Scientist: The target is a universal stress protein from Humibacter, and the binder is a 72-residue miniprotein. Here are the two chains, each numbered from its first residue.
Target sequence: MSEAAGSQPGGDAASARPVLVGVIADVPDVVITEAAALARDLGAPLVFATVEPLRYSISTLPDGSVLSMPLDPDVADTQEETFDPDLIARIRSLVADFAAEFIARAGDPAIELGRLAEERNARVIAVGTRKPGFRASLEEFLAGSIAVSLAHNQARPVVVIPVAHTIEGHDPARRGDAPDAA
Starting binder: DEDEEDAEEIFEELDEIYEENPDENFIAVIFPKNYPPDLIDELASFLFVPKDTVPRRTSGGRIIFFVFLGSQ
How does the starting design sit?

Colleague: Everything we can say is computed: a model predicts both the complexes and how well they bind, and nothing has been measured. In the starting model, the binder's helix 1 lies near target residues Leu138, Leu142 and His152. Its strand 1 runs beside a target strand, with backbone hydrogen bonds from binder Ala28 to target Val160 and from binder Ile30 to target Val158. The loop after it, with Phe31, Pro32 and Tyr35, covers the target's Ala155, Arg156 and Pro157. Binder helix 2 rests Leu43 and Phe46 on target Leu42, while its Glu42 forms a salt bridge with target Arg123.

Scientist: The first mutant combines Phe26Val in strand 1 with Leu43Val in helix 2. How does it fare?

Colleague: The pair is predicted to diminish binding severely, so the working design remains the starting one. Before the change, Phe26 makes only light contact with target Val160 and Pro162, whereas Leu43 packs against Leu42, Val124 and Pro157. The mutant has no reliable predicted pose, so there are no new contacts to compare. Both mutations remove bulk from greasy side chains, which may leave the interface underfilled, but the pair can't tell us which one matters more.

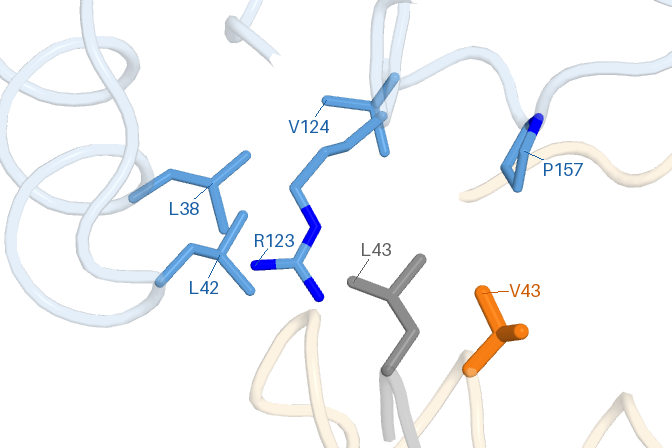
Leu43Val with target residues Leu38, Leu42, Arg123, Val124 and Pro157; the old side chain is gray, the new one orange and the target blue. Dashes in these pictures mark polar contacts in a single prediction; only those that persist from model to model count as bonds in the text.

Scientist: Next, Glu8Arg in helix 1 and Val29Ile in strand 1, again on the starting design.

Colleague: This mutant is a better predicted binder, and both mutations enter the working design. Glu8 has no steady partner on the target; Arg8 brushes Leu142. Residue 29 rests on target Val159 before and after, and isoleucine's slightly larger greasy side chain probably suits that neighbour. Elsewhere, binder Leu14 gains contact with Phe141 and Leu47 with Leu42, though Asp3 loses its packing on His152. The credit belongs to the pair.

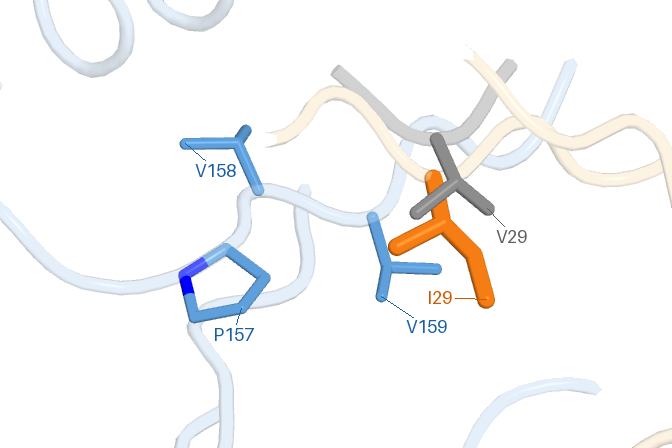
Val29Ile with target residues Pro157, Val158 and Val159.

Scientist: Now Asp15Glu in helix 1, together with Leu43Gln in helix 2.

Colleague: Together they are predicted to be strongly deleterious, so neither is kept. Position 15 changes little: aspartate lightly touches target Pro132 and Gly133, and glutamate lightly touches Pro132. At position 43, leucine's packing on Leu42 and Pro157 disappears, and glutamine finds no steady contact. A polar side chain is likely a poor match for that greasy patch. The whole pose also shifts, with binder Arg62 forming a salt bridge to target Glu34 and Leu47 leaving Leu38, so the damage can't be pinned on one residue.

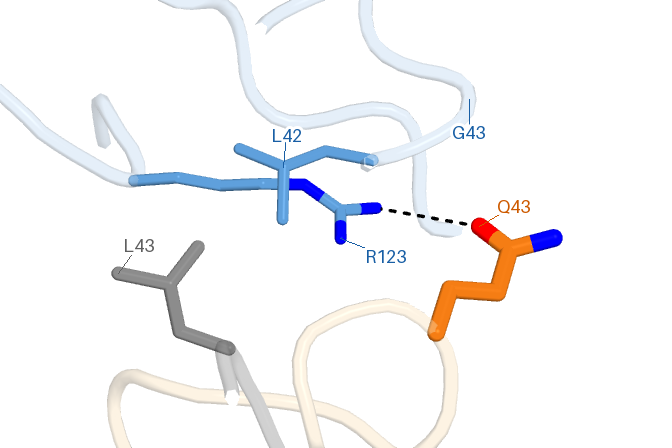
Leu43Gln, with the old binder laid onto the new pose, near target residues Leu42, Gly43 and Arg123.

Scientist: What about Phe11Tyr in helix 1 with Phe46Met in helix 2?

Colleague: Predicted binding improves, and the working design takes on both. The contacts hardly explain it. Residue 11 packs on target Pro132, Leu138 and Phe141 as either phenylalanine or tyrosine, and residue 46 packs on Leu42 as either phenylalanine or methionine. What we can say is that tyrosine keeps the aromatic ring while adding a polar group, and methionine stays greasy without a ring. Neither mutation has been tested alone.

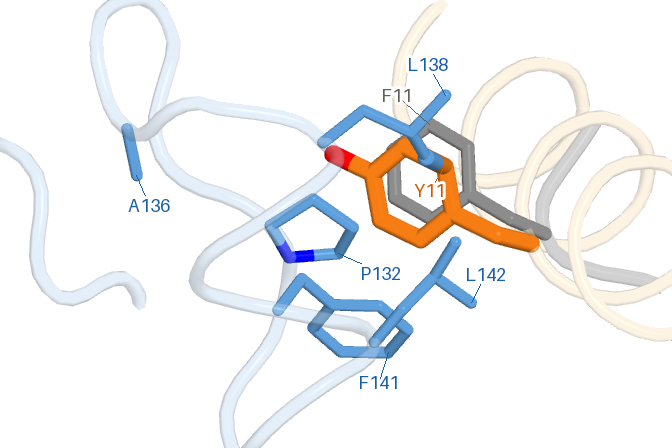
Phe11Tyr with target residues Pro132, Ala136, Leu138, Phe141 and Leu142.

Scientist: The following mutant changes position 8 again, Arg8Asn, and adds Ile27Phe in strand 1.

Colleague: It is a poorer predicted binder, so Arg8 and Ile27 stay. In the current model Arg8 packs on target Leu138, and asparagine, which is shorter, makes no steady contact. Phe27 keeps Ile27's packing on Val159 and even adds Leu38. Meanwhile, Tyr11 loses its contact with Pro132. The lost reach at position 8 may contribute, but the larger ring at 27 can't be cleared of blame.

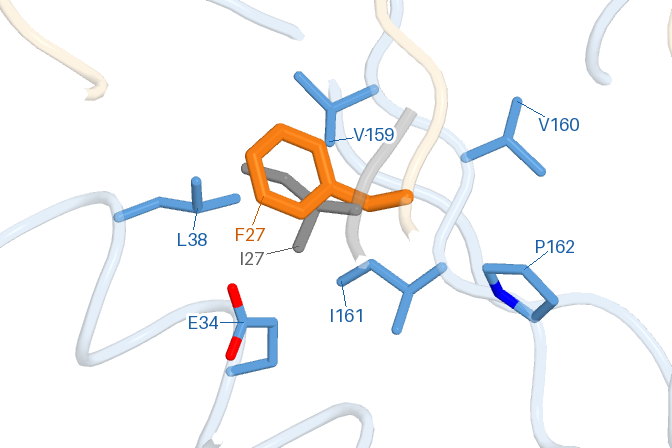
Ile27Phe with target residues Glu34, Leu38, Val159, Val160, Ile161 and Pro162.

Scientist: Then Asp3Gln, near the start of helix 1, and Leu69Phe in the loop near the far end of the chain.

Colleague: About neutral by prediction, and the working design is left unchanged. Gln3 packs on target His152, which Asp3 only grazes, and residue 69 rests on Glu34 as leucine or phenylalanine. One contact is a little fuller and the other is kept, with no predicted benefit. These two edge positions seem tolerant, at least when changed together.

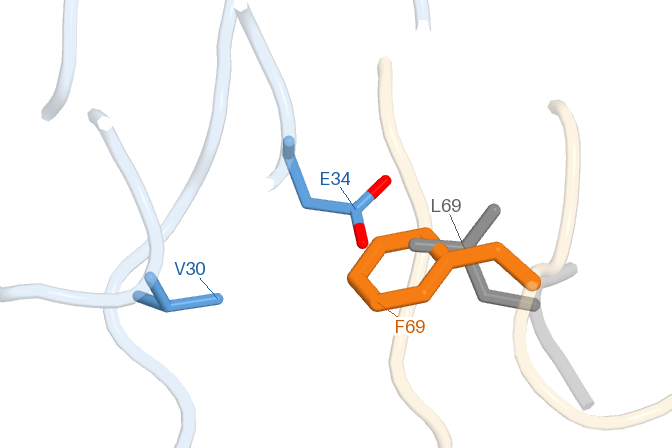
Leu69Phe with target residues Val30 and Glu34.

Scientist: Let's move to the loops: Tyr35Val after strand 1 and Phe48His after helix 2.

Colleague: That mutant is predicted to diminish binding, and both aromatic residues are retained. Tyr35 loses its packing on target Pro157 when it becomes valine, and Phe48 loses its packing on Asp41 when it becomes histidine. Valine is smaller and has no ring, which may be why it can't cover the proline. With two contacts gone at once, their separate costs are unknown.

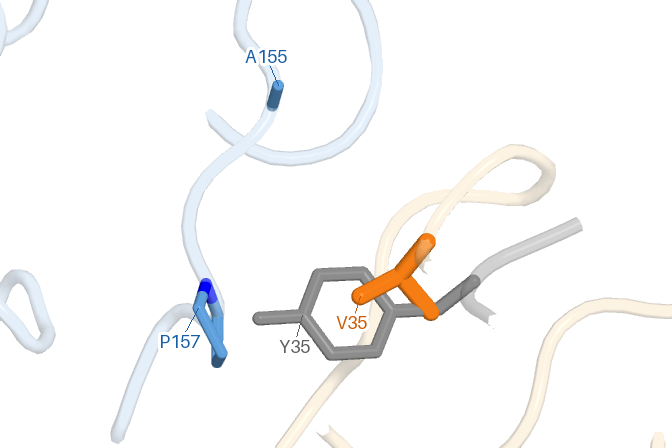
Tyr35Val with target residues Ala155 and Pro157.

Scientist: Next come two swaps among greasy residues, Ile30Leu in strand 1 and Phe65Leu in strand 3.

Colleague: The two are predicted to boost binding, and both join the working design. The direct contacts don't show why. Residue 30 keeps its backbone hydrogen bond to target Val158 and its packing on Val160, while residue 65 has no steady contact with the target in either form. Around them, binder Asp3 gains His152, Ala7 gains Leu142 and Asp15 gains Pro132, but Leu43 gives up Val124 and Pro157. Any effect of residue 65 would have to be indirect.

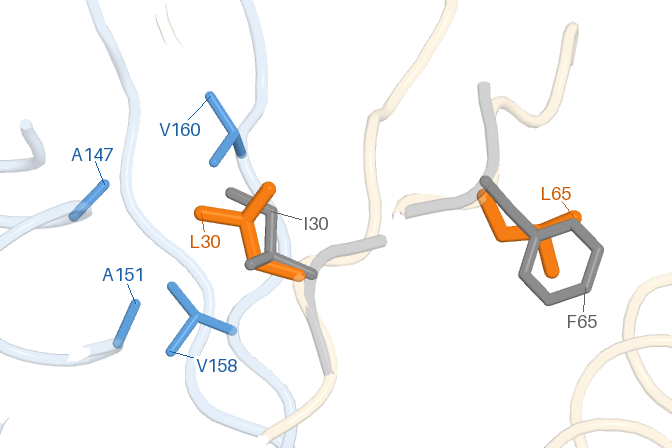
Ile30Leu and Phe65Leu, with target residues Ala147, Ala151, Val158 and Val160.

Scientist: What happens with two acids, Ile10Glu in helix 1 and Phe48Glu in the loop?

Colleague: A large predicted loss, so the working design keeps Ile10 and Phe48. Ile10 only grazes target Val148, and Glu10 gains a hydrogen bond to His152. However, Asp6 loses its own hydrogen bond to that histidine, Asp3 loses its packing there, and Ala7 comes off Leu142. At position 48, the contact with Asp41 vanishes; placing one negative charge near another is probably unfavorable. New contacts from Leu43 to Pro157 and from Arg62 to His152 don't make up for it in the prediction.

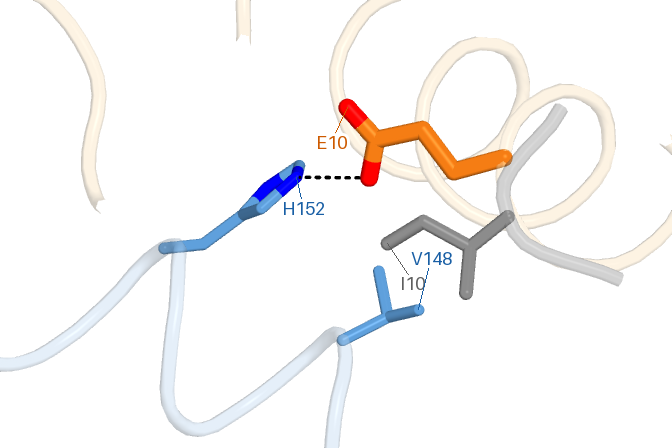
Ile10Glu with target residues Val148 and His152.

Scientist: Now Phe48Leu, paired with Arg62Lys in strand 3.

Colleague: Strongly deleterious, according to the prediction, and neither is adopted. Leu48 makes no steady contact with target Asp41, although it is still greasy. Arg62 uses its side chain to hydrogen-bond to the backbone of target Ala151, and also packs on that residue. Lysine keeps the positive charge and the packing, and adds His152, but loses the hydrogen bond. Charge alone may therefore not replace arginine here, though the change at 48 clouds that reading.

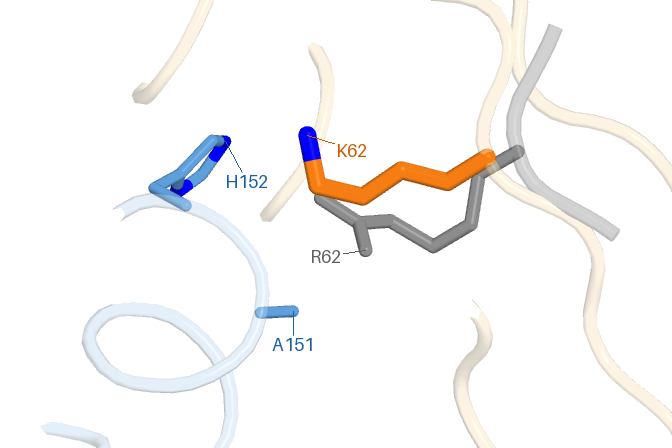
Arg62Lys with target residues Ala151 and His152.

Scientist: Asp3Gln comes back, this time with Ala28Phe in strand 1.

Colleague: No real change is predicted, so the working design stands. Gln3 now hydrogen-bonds to target Ser149 and Asn153 and packs on Ser149 and His152. Phe28 keeps the backbone hydrogen bond to Val160 and adds packing on Val160 and Pro162. Leu30 also gains Ala147 and Leu43 gains Pro157, while Asp15 loses Pro132. It's a useful lesson: more contacts don't guarantee a better prediction, and the contacts don't show what offsets them.

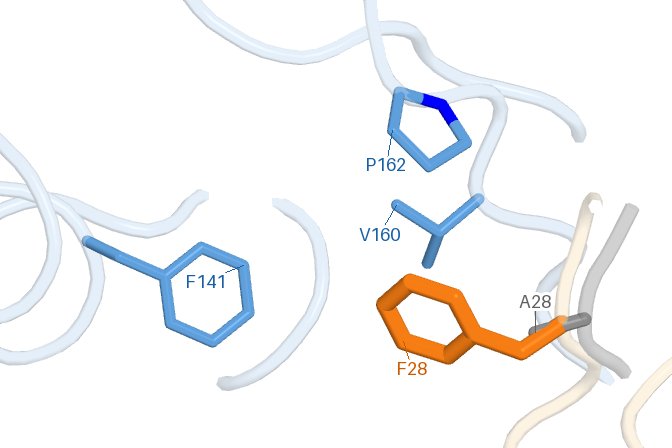
Ala28Phe with target residues Phe141, Val160 and Pro162.

Scientist: And Leu30Ala in strand 1 with Arg62Asp in strand 3?

Colleague: This one is a far poorer predicted binder, and Leu30 and Arg62 remain. Ala30 keeps the backbone hydrogen bond to target Val158 but loses the packing on Val160, probably because its side chain is too small. Asp62 loses both the hydrogen bond and the packing at Ala151, and only skims His152. Asp6 does gain packing on His152, but Ile27 leaves Ile161 and Phe48 leaves Asp41. The two mutations can't be ranked against each other.

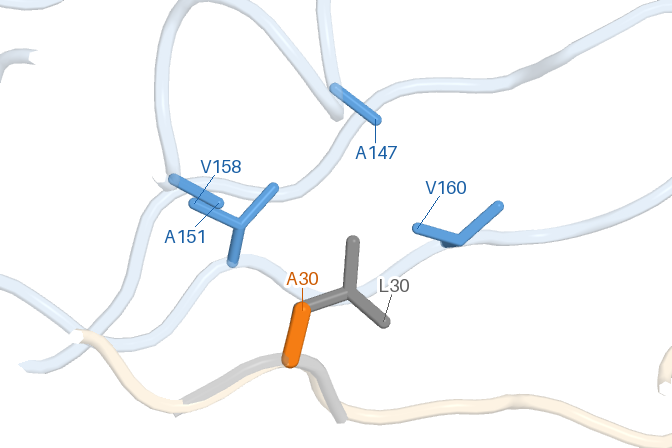
Leu30Ala with target residues Ala147, Ala151, Val158 and Val160.

Scientist: Try larger side chains in the same strand: Ile27Trp and Leu30Arg.

Colleague: Binding is predicted to drop sharply, leaving the working design as it is. Trp27 actually gains a lot: a hydrogen bond to target Glu34 and packing on Glu34, Ala37 and Leu38, besides Val159 and Ile161. Arg30 keeps the backbone hydrogen bond to Val158 but loses Leu30's packing on Val160, where a charged side chain is likely a poor fit. Helix 1 suffers too: Asp6 loses its hydrogen bond to His152, Arg8 leaves Leu138 and Tyr11 leaves Pro132.

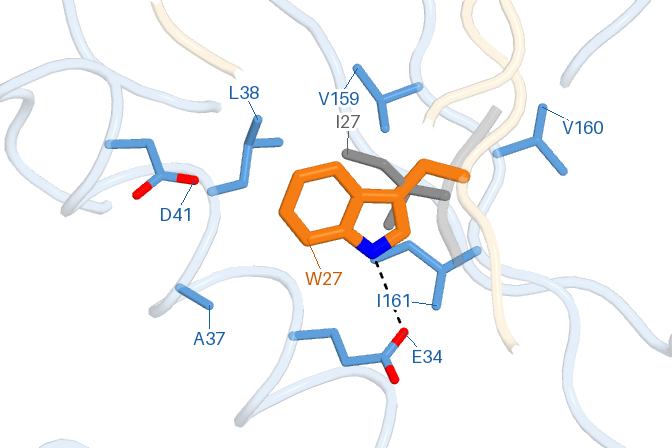
Ile27Trp with target residues Glu34, Ala37, Leu38, Asp41, Val159, Val160 and Ile161.

Scientist: Next, Ala28Gly in strand 1 with Leu47Asn in helix 2.

Colleague: The pair is predicted to be highly deleterious, and the working design keeps both original residues. Ala28 supplies the backbone hydrogen bond to target Val160, and Leu47 packs on Leu38, Asp41 and Leu42. No trustworthy pose emerges for the mutant, so the fate of those contacts is unknown. Swapping greasy leucine for polar asparagine beside two target leucines is a plausible cause, but glycine could share the blame.

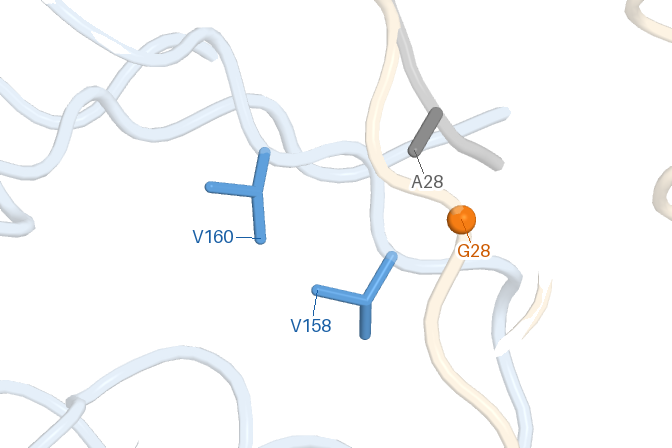
Ala28Gly with target residues Val158 and Val160.

Scientist: What about Arg8Tyr in helix 1 and Pro32Gly in the loop?

Colleague: Predicted binding falls heavily, so Arg8 and Pro32 are kept. Tyr8 holds on to target Leu138 and adds Leu142, although neighbouring Ala7 loses Leu142. Pro32 packs on Ala155, Arg156 and Pro157, and Gly32 loses all three. Having no side chain to cover that surface, glycine is the likelier culprit, but this remains an inference from a double change.

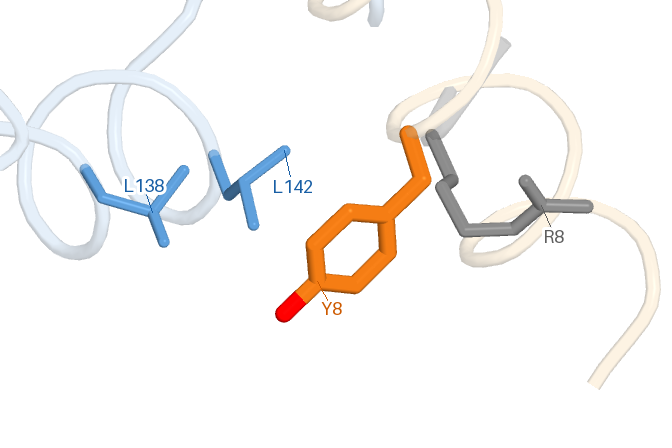
Arg8Tyr with target residues Leu138 and Leu142.

Scientist: And two conservative changes in helix 2, Leu43Ile and Leu47Val?

Colleague: Roughly neutral in the prediction, so the working design isn't altered. Ile43 only lightly touches target Leu42 and Arg123, where Leu43 packs on Leu42. Val47 still reaches Leu38, Asp41 and Leu42, but more weakly than leucine. Phe48 also loses Asp41, while Ile10 gains Phe141 and Leu30 gains Val158. Keeping both side chains greasy may be what makes the looser fit tolerable.

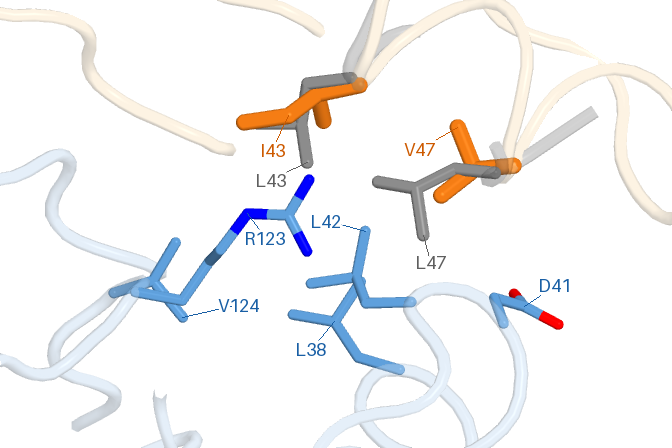
Leu47Val and Leu43Ile, with target residues Leu38, Asp41, Leu42, Arg123 and Val124.

Scientist: So which design comes out best overall?

Colleague: The one carrying Glu8Arg, Phe11Tyr, Val29Ile, Ile30Leu, Phe46Met and Phe65Leu. It is a far better predicted binder than the starting design, and its modelled interface is confident.
Final sequence: DEDEEDAREIYEELDEIYEENPDENFIAILFPKNYPPDLIDELASMLFVPKDTVPRRTSGGRIILFVFLGSQ

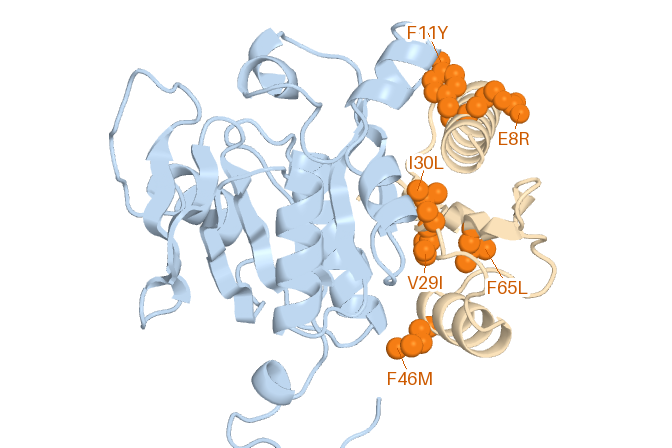
The whole final complex, with the target pale blue, the binder pale orange and the side chains that differ from the start shown as orange spheres.

Scientist: What does this target want from a binder?

Colleague: The predictions favor a greasy strand 1, with Ile27, Ile29 and Leu30 against target Val159, Ile161 and Val160, and backbone hydrogen bonds from residues 28 and 30. Avoid alanine or arginine at 30, and be wary of large rings at 27; both warnings come from paired mutations. In helix 2, positions 43 and 47 call for greasy side chains facing Leu38 and Leu42. Isoleucine and valine there are tolerated together, while the mutants with glutamine at 43 or asparagine at 47 fare badly.

In helix 1, Tyr11 covers Pro132, Leu138 and Phe141, Arg8 reaches Leu138, and Asp6 hydrogen-bonds to His152. Position 3 accepts aspartate or glutamine. In the loops, keep Pro32 and Tyr35 over Pro157, and Phe48 near Asp41. Keep Arg62 for the backbone of Ala151. Every replacement tried at 32, 35, 48 and 62 sits in a losing pair, so those positions look important without being proven individually. Above all, don't just count contacts: several mutants gain some and still fail to improve.